# Mutating a minibinder against a flavodoxin-like protein

The target is a flavodoxin-like domain-containing protein from Secundilactobacillus.

Target sequence: MTTARVIFASLTGNNEEIAEFITSELVARGFDALQVEMSQFNEQDLLQCDLAVIVPYTYGEGDLPEEGLDLYDALSELNLTHLTYAVAGSGDIAYGDDFGLAVTKFDARLQSTGATRAVAPLLIDLRMDKTDQQRLRQFVAQIQSILERR

Starting binder: SRREARERAIYLRALRSINIAASDLVKSGLIDLRERLIFMPMVDILAKLVLGDVSREVVDRFNEVRPKLVEILREHGDEERIRLLEEVRRALG

This is the structural model for those sequences.
């Protein structure tokens, strides 16, 4: 059974809803999936799981969540060639260039670890709606597809 | 502290509730520009309070925006969110 961790940070509740949705979709597809708050996540567990899905909020002018800084820093030191990853998150598109920068930063950092990207990062505007849920279903389907080939 | 944790919980409940209303109105296309310029600043203010920024600047901004948002919420009959904003005001002193 493929082990997955959906590691999220949520301020407004938007990312918690996204993480719950992704976790539920993974479980429905037969993954051993658990969601974990970034503040409670042990970075060494990345060495033991098959899939990590990171769901960060963006703070201020494109900053990482404070509770995600330890994870982000640890990723600069870890060799994760076994890992498949994906990144998604909510922001406010009205911020223009600052929209969802935490998602972009985590995606780039994970790529530097040797981990395999399952799917392009997914940015959601504000609270997810029915259209966003369909986008997330496709996102999870792509994750499943690439993991079936590994 | 326990008092700080209790206050943060009040801010968080308000933030999440106001964010739902703001997001739903923006996404539905039912929010006019005036309402957006009041709802979204309040979401930002509440987020700062949750993260521990209780500076005079943030508190003054909350007190400036709150009555404008209460007026909108009252027009929609949303007494629960009005009550949440009053709880925040009391927690700020």
């Amino acid at each position: 059974m493929t082990t997955a961790r959906v590691i999220f940070a949520s301020l407004t509740g938007n990312n918690e809803e996204i993480a719950e949705f992704i976790t539920s979709e993974l479980v429905a597809r037969g993954f051993d999936a658990l969601q974990v708050e970034m503040s409670q996540f042990n970075e060494q567990d990345l060495l033991q799981c098959d899939l990590a899905v990171i769901v960060p909020y963006t703070y201020g002018e494109g900053d990482l969540p404070e509770e995600g800084l330890d994870l982000y820093d640890a990723l600069s030191e870890l060799n994760l060639t076994h890992l498949t990853y994906a990144v998604a998150g909510s922001g406010d598109i009205a911020y223009g260039d600052d929209f969802g920068l935490a998602v972009t930063k985590f995606d780039a950092r994970l790529q530097s670890t040797g981990a395999t990207r399952a799917v392009a990062p997914l940015l959601i505007d504000l609270r997810m709606d029915k259209t966003d849920q369909q986008r997330l279903r496709q996102f999870v389907a792509q994750i499943q597809s690439i993991l079936e080939r590994r | 502290s326990r008092r700080e944790a209790r206050e943060r919980a009040i801010y968080l409940r308000a933030l999440r509730s106001i964010n739902i209303a703001a997001s739903d109105l923006v996404k539905s296309g039912l929010i006019d520009l005036r309402e957006r310029l009041i709802f979204m600043p309040m979401v930002d203010i509440l987020a700062k309070l949750v993260l521990g920024d209780v500076s005079r600047e943030v508190v003054d901004r909350f007190n400036e925006v709150r009555p404008k948002l209460v007026e909108i919420l009252r027009e929609h009959g949303d007494e629960e969110r009005i009550r949440l904003l009053e709880e925040v005001r009391r927690a700020l002193g």

Every structure and binding outcome here is computed, and none has been measured.

## R16M + M40I

The starting binder is the first template, the design to beat. Its Arg16 hydrogen-bonds to the target's Leu11 backbone, rests against Thr12 and Gly13, and forms a salt bridge with Glu16. Binder Met40 grazes target Asp92 and Leu126. What happens with methionine at 16 and isoleucine at 40?

Prediction: The variant is far inferior by the score and cannot be placed reliably on the target. Losing arginine's charge and hydrogen bonding is a likely cause, though M40I may contribute.

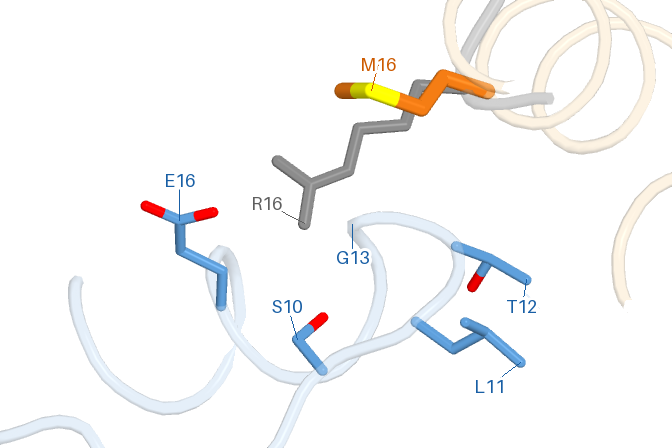
R16M near target Leu11, Thr12 and Glu16, with the old side chain gray, the new one orange and target residues blue. Each close-up shows one of several predicted models, with close polar atoms joined by dashes; the text follows the consensus of the predictions, so the two can differ.

## L15Y + I20M + R36A

Binder Leu15 lies against target Leu11 and Thr12, binder Ile20 against target Arg127, and binder Arg36 pairs with target Asp92. How do tyrosine, methionine and alanine fare in their places?

Prediction: Computed affinity is much lower, and the binding mode is uncertain. Alanine cannot form the salt bridge, and tyrosine may crowd the target's Leu11 loop.

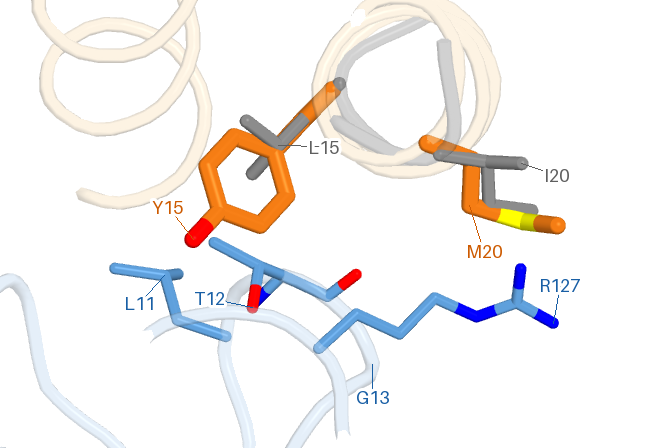
L15Y + I20M, overlaid on the template's pose, with target Leu11, Thr12 and Arg127.

## N19D + R36H + L51Y

Binder Asn19 touches target Thr12 and hydrogen-bonds to Asn14. On the binder's second helix, Arg36 pairs with target Asp92, and Leu51 meets target Leu11 and Tyr59. What do aspartate, histidine and tyrosine bring?

Prediction: By the score, this variant is far inferior. No dependable complex emerges, but short, mostly neutral histidine is plausibly a poor partner for Asp92.

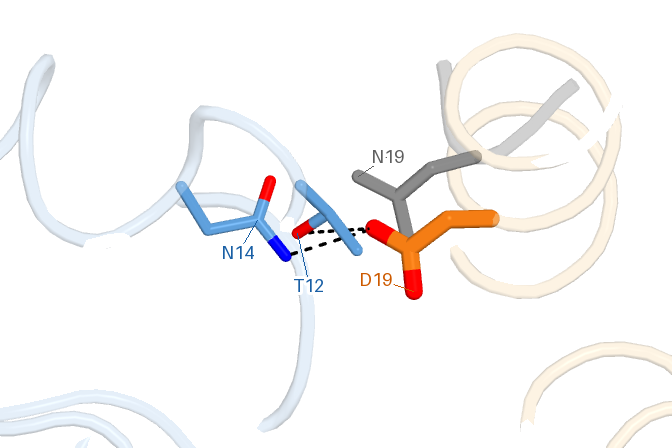
N19D beside target Thr12 and Asn14.

## L12K + E35Q + A47E

Binder Leu12 and Ala47 only brush target Leu11, while binder Glu35 has no lasting contact. What follows from adding charges at 12 and 47 and removing one at 35?

Prediction: The variant is superior by the score and becomes the template. Binder Glu47 now rests on target Leu11 and binder Met40 on target Tyr95, while the new Lys12 and Gln35 make no steady contact. The added packing may outweigh binder Arg16's lost contacts with the target's Leu11 backbone and Gly13, but no mutation can take sole credit.

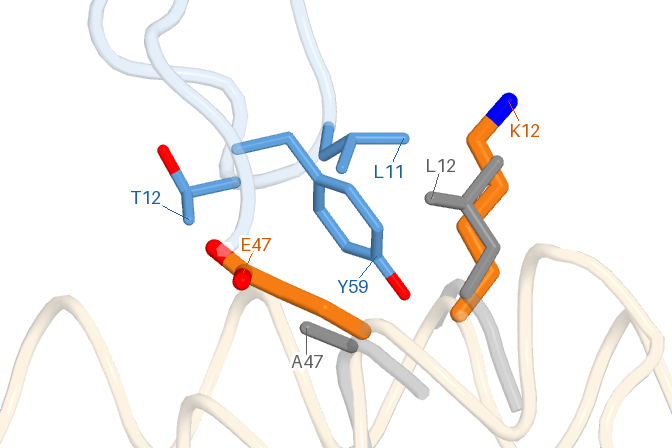
A47E + L12K with target Leu11, Thr12 and Tyr59.

## R6E + N19S + K48R

Binder Asn19 touches target Thr12 and hydrogen-bonds to Asn14. Binder Arg6 has no steady partner, and binder Lys48 skims target Tyr59. How does a smaller residue at 19 fare alongside these two peripheral mutations?

Prediction: Modelled affinity is higher, and all three mutations join the template. Ser19 keeps the Thr12 contact but not the hydrogen bond. Binder Arg16 now bonds to target Asn14 and the Thr12 backbone, regains Gly13 and leaves Glu16. Serine may give it room to settle, although binder Glu6 and Arg48, still scarcely engaged, could also matter.

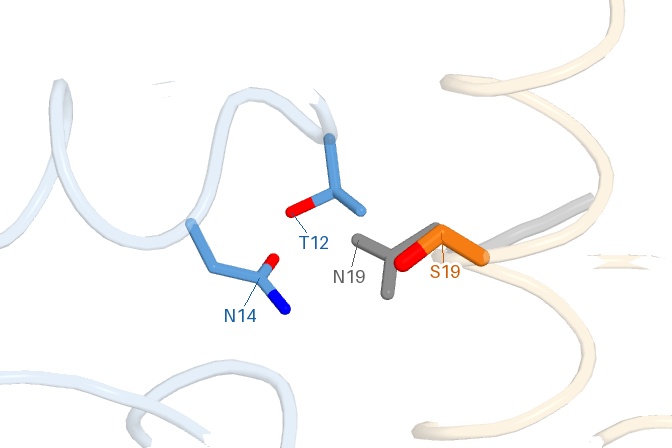
N19S beside target Thr12 and Asn14.

## I20T + R36W + E47M

In this template, binder Arg36 bridges target Asp92 and Asp125 and touches Ala94. Binder Ile20 and Glu47 lean on target Arg127 and Leu11, respectively. What comes of tryptophan at 36, threonine at 20 and methionine at 47?

Prediction: Expected affinity is far lower, with no trustworthy docking. Bulky, neutral tryptophan probably suits the acidic patch poorly, though its effect is not isolated.

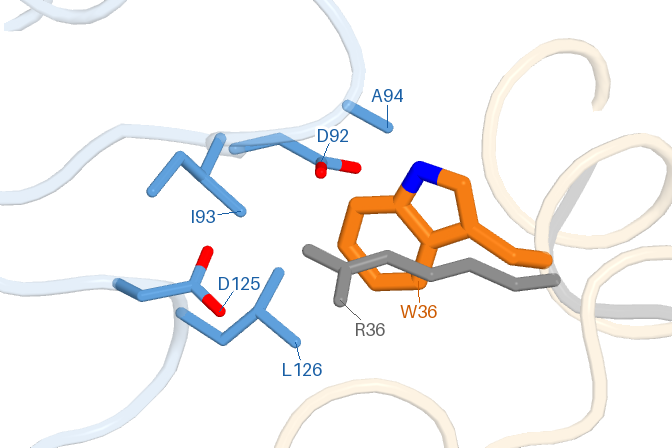
R36W, overlaid on the template's pose, with target Asp92, Ala94 and Asp125.

## R16D + A22R

Binder Arg16 holds the target loop from Thr12 to Asn14 and pairs with Glu17, but sits near the target's positive Arg127. Binder Ala22 grazes target Leu126. What if 16 turns negative and 22 positive?

Prediction: The result is far inferior by the score. Arg22 gains a salt bridge to target Asp92 and contact with Leu126, but Asp16 hardly reaches target Leu11 and Thr12, and packing on target Arg127 and Asp129 is lost. The new bridge apparently cannot repay these losses.

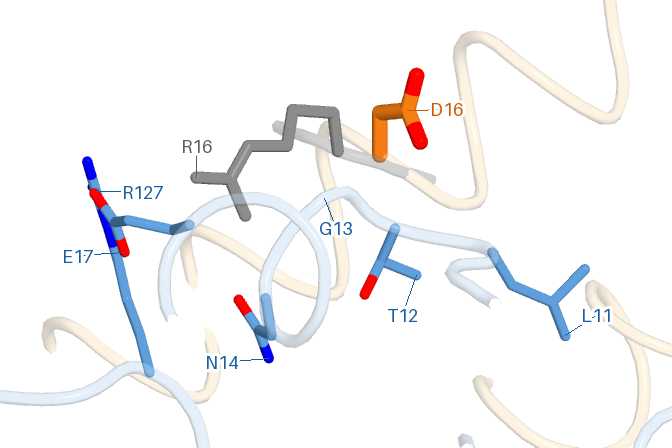
R16D among target Thr12, Asn14, Glu17 and Arg127.

## R16Q + V26I + E47Q

Binder Arg16 engages that same loop and target Glu17, while binder Val26 and Glu47 touch target Leu126 and Leu11, respectively. How do two neutral, polar glutamines and a slightly larger isoleucine compare?

Prediction: Computed affinity is much lower, and the binder's placement is unresolved. Glutamine can hydrogen-bond, so arginine's reach and charge may be what is missing, if the other mutations are not responsible.

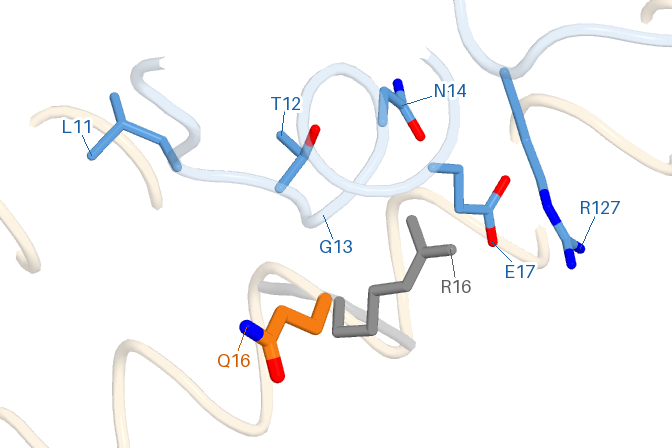
R16Q near target Thr12, Asn14 and Glu17.

## I20Q + S23K

Binder Ile20 and Ser23 both lie against target Arg127, and the serine hydrogen-bonds to its backbone. What do the longer glutamine and lysine do here?

Prediction: The pair is far inferior by the score, leaving no reliable complex to inspect. Lysine may crowd a close backbone contact while bringing like charge toward Arg127.

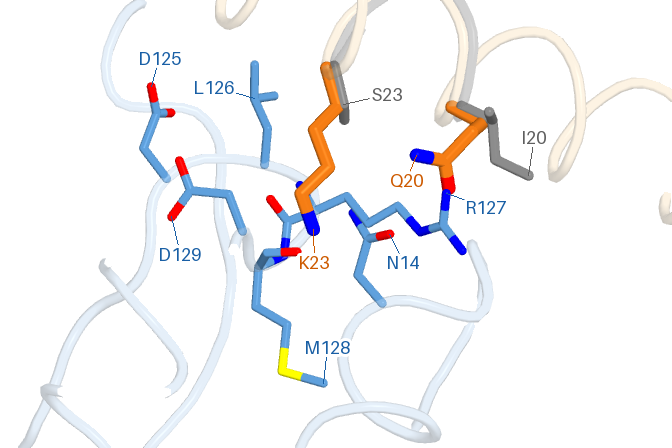
S23K + I20Q, overlaid on the template's pose, with target Leu126, Arg127 and Asp129.

## I20K + V43A + R48V

Binder Ile20 touches target Arg127, whereas binder Val43 and Arg48 only skim target Thr12 and Tyr59. What is the effect of lysine at 20 with smaller residues at 43 and 48?

Prediction: Modelled affinity is far lower, and no convincing arrangement appears. Repulsion from Arg127 is possible, but lost packing may matter too, since variants with uncharged replacements for Ile20 also fall behind.

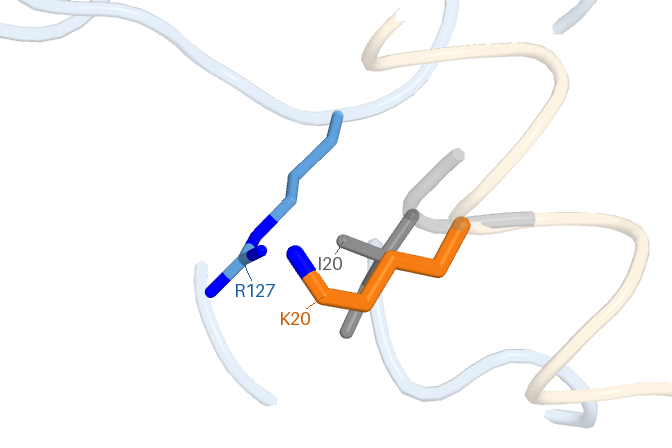
I20K beside target Arg127.

## V43T + L51V

Binder Leu51 nestles against target Leu11 and Tyr59, and binder Val43 brushes target Thr12. What happens when the first shortens and the second gains a hydroxyl?

Prediction: By the score, the variant is far inferior. Val51 scarcely reaches its partners, Thr43 has no stable contact, and binder Met40 comes off target Asp92. Valine seems too short to cover this hydrophobic patch, though V43T may share the blame.

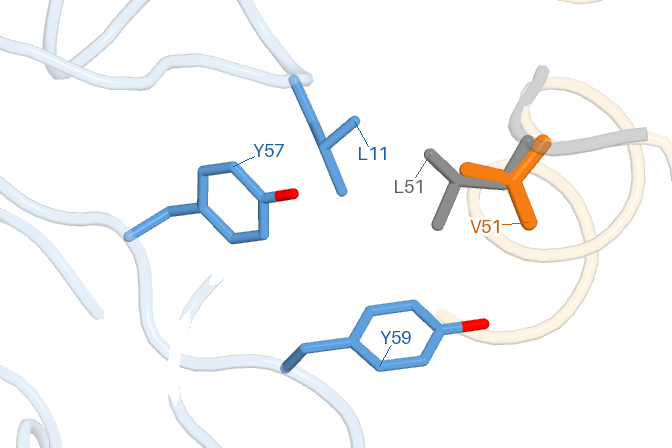
L51V with target Leu11, Tyr57 and Tyr59.

## L15E + A22G

On the binder's first helix, Leu15 covers target Leu11 and Thr12, and Ala22 lightly touches target Leu126. How do glutamate and glycine perform?

Prediction: Expected affinity is much lower. Glu15 retains only Thr12, Gly22 has no steady partner, and binder Ser19, Ser23 and Met40 all lose packing. A charge probably suits Leu11 poorly at this spot, and glycine may loosen the helix.

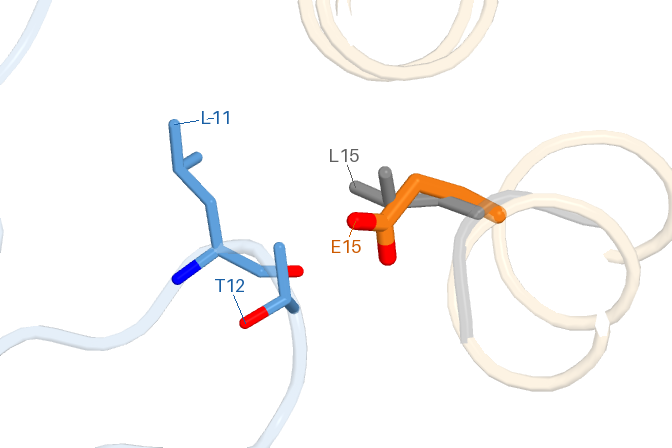
L15E beside target Leu11 and Thr12.

## S19Y + L37M + L51Y

Binder Ser19 touches target Thr12, binder Leu37 grazes target Ala94, and binder Leu51 meets target Leu11 and Tyr59. What do two aromatic rings and a methionine change?

Prediction: This variant is far inferior by the score, despite new contacts. Tyr19 hydrogen-bonds to target Asn14, and Tyr51 to target Tyr57 and the Glu66 backbone. Binder Arg16, however, loses its hold on target Thr12, Gly13 and Asn14. Tyr19 may displace interactions worth more than those gained.

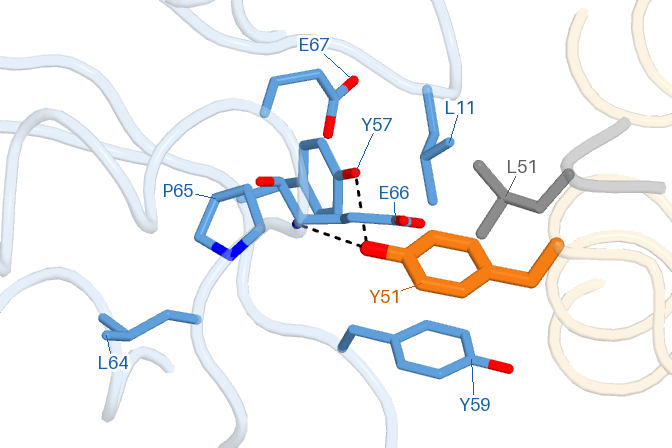
L51Y among target Leu11, Tyr57, Tyr59 and Glu66.

## A22Q + V58T

Binder Ala22 makes only glancing contact with target Leu126, and Val58, on the binder's third helix, has no steady target partner. Where do glutamine and threonine leave the design?

Prediction: Computed affinity is higher, making this variant the template. Gln22 lies against Leu126 and hydrogen-bonds to target Asp92, while Thr58 remains unengaged. Glutamine's reach across two target loops is the likelier explanation, though it is not tested alone.

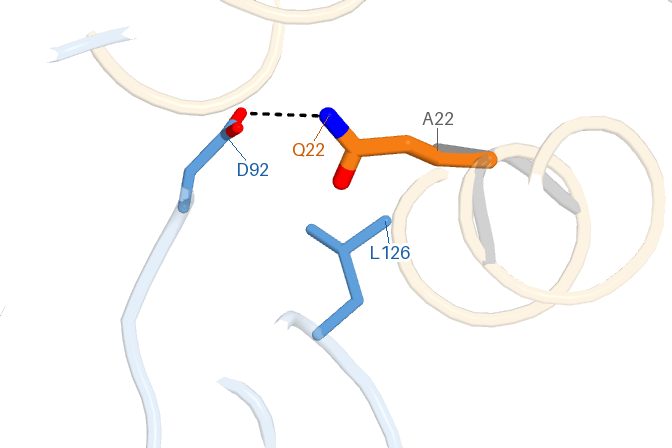
A22Q with target Asp92 and Leu126.

## K27D + R36L

Binder Lys27 hydrogen-bonds to the backbones of target Asp125 and Arg127 and forms salt bridges with Asp129 and Asp132. Binder Arg36 pairs with target Asp92 and Asp125. What results from aspartate at 27 and leucine at 36?

Prediction: Modelled affinity is far lower, with no credible binding geometry. Both mutations remove positive charge facing acidic residues, and aspartate probably adds repulsion.

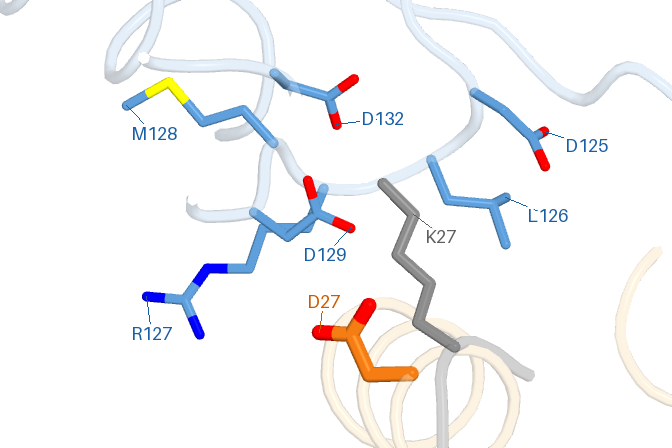
K27D, overlaid on the template's pose, with target Asp125, Asp129 and Asp132.

## R16W + V26I + K27Y

Binder Arg16 holds the target's Thr12 loop and Glu17, binder Val26 touches target Leu126, and binder Lys27 pairs with target Asp129 and Asp132. How do aromatics at 16 and 27 fare with isoleucine at 26?

Prediction: The variant is far inferior by the score, and its position on the target is uncertain. Neither ring can replace the salt bridges, which plausibly explains the drop.

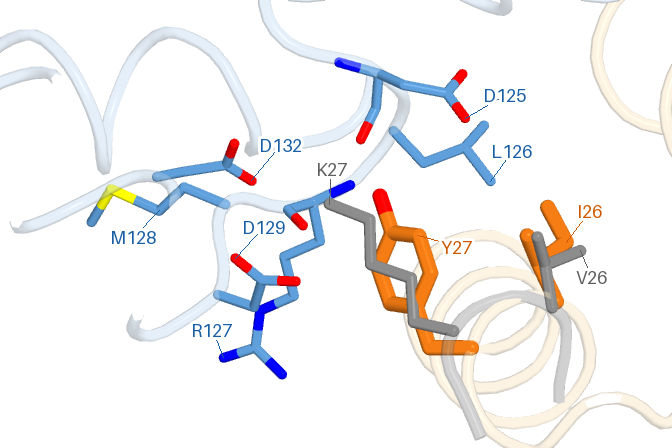
K27Y + V26I, overlaid on the template's pose, with target Leu126, Asp129 and Asp132.

## What the target wants

The best design carries L12K + E35Q + A47E, R6E + N19S + K48R and A22Q + V58T. Its predicted affinity is far higher than the starting binder's, and its interface is modelled with confidence.

Final binder: SRREAEERAIYKRALRSISIAQSDLVKSGLIDLRQRLIFMPMVDILERLVLGDVSRETVDRFNEVRPKLVEILREHGDEERIRLLEEVRRALG

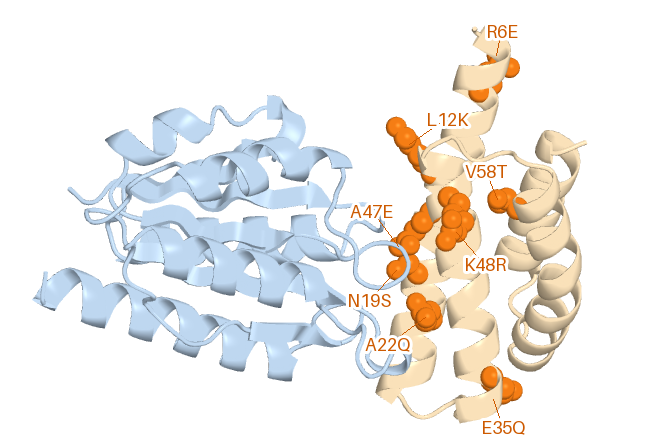
The final complex, with the target pale blue, the binder pale orange and side chains that differ from the start as orange spheres.

The predictions favor long, positive side chains at three binder positions: Arg16 for the target's Thr12 loop and Glu17, Lys27 for target Asp129 and Asp132, and Arg36 for target Asp92 and Asp125. They also favor nonpolar packing, with binder Leu15, Leu51 and probably the carbon stem of Glu47 around target Leu11, binder Val26 on target Leu126, and binder Met40 on target Ala94 and Tyr95. Small serines at binder positions 19 and 23, and a glutamine at 22 that reaches target Asp92, complete the interface.

The predictions argue against removing those positive charges, putting bulky residues at 19 or 23, or replacing binder Leu15, Ile20 or Leu51. Since every variant combines mutations, each of these single-position preferences remains an inference.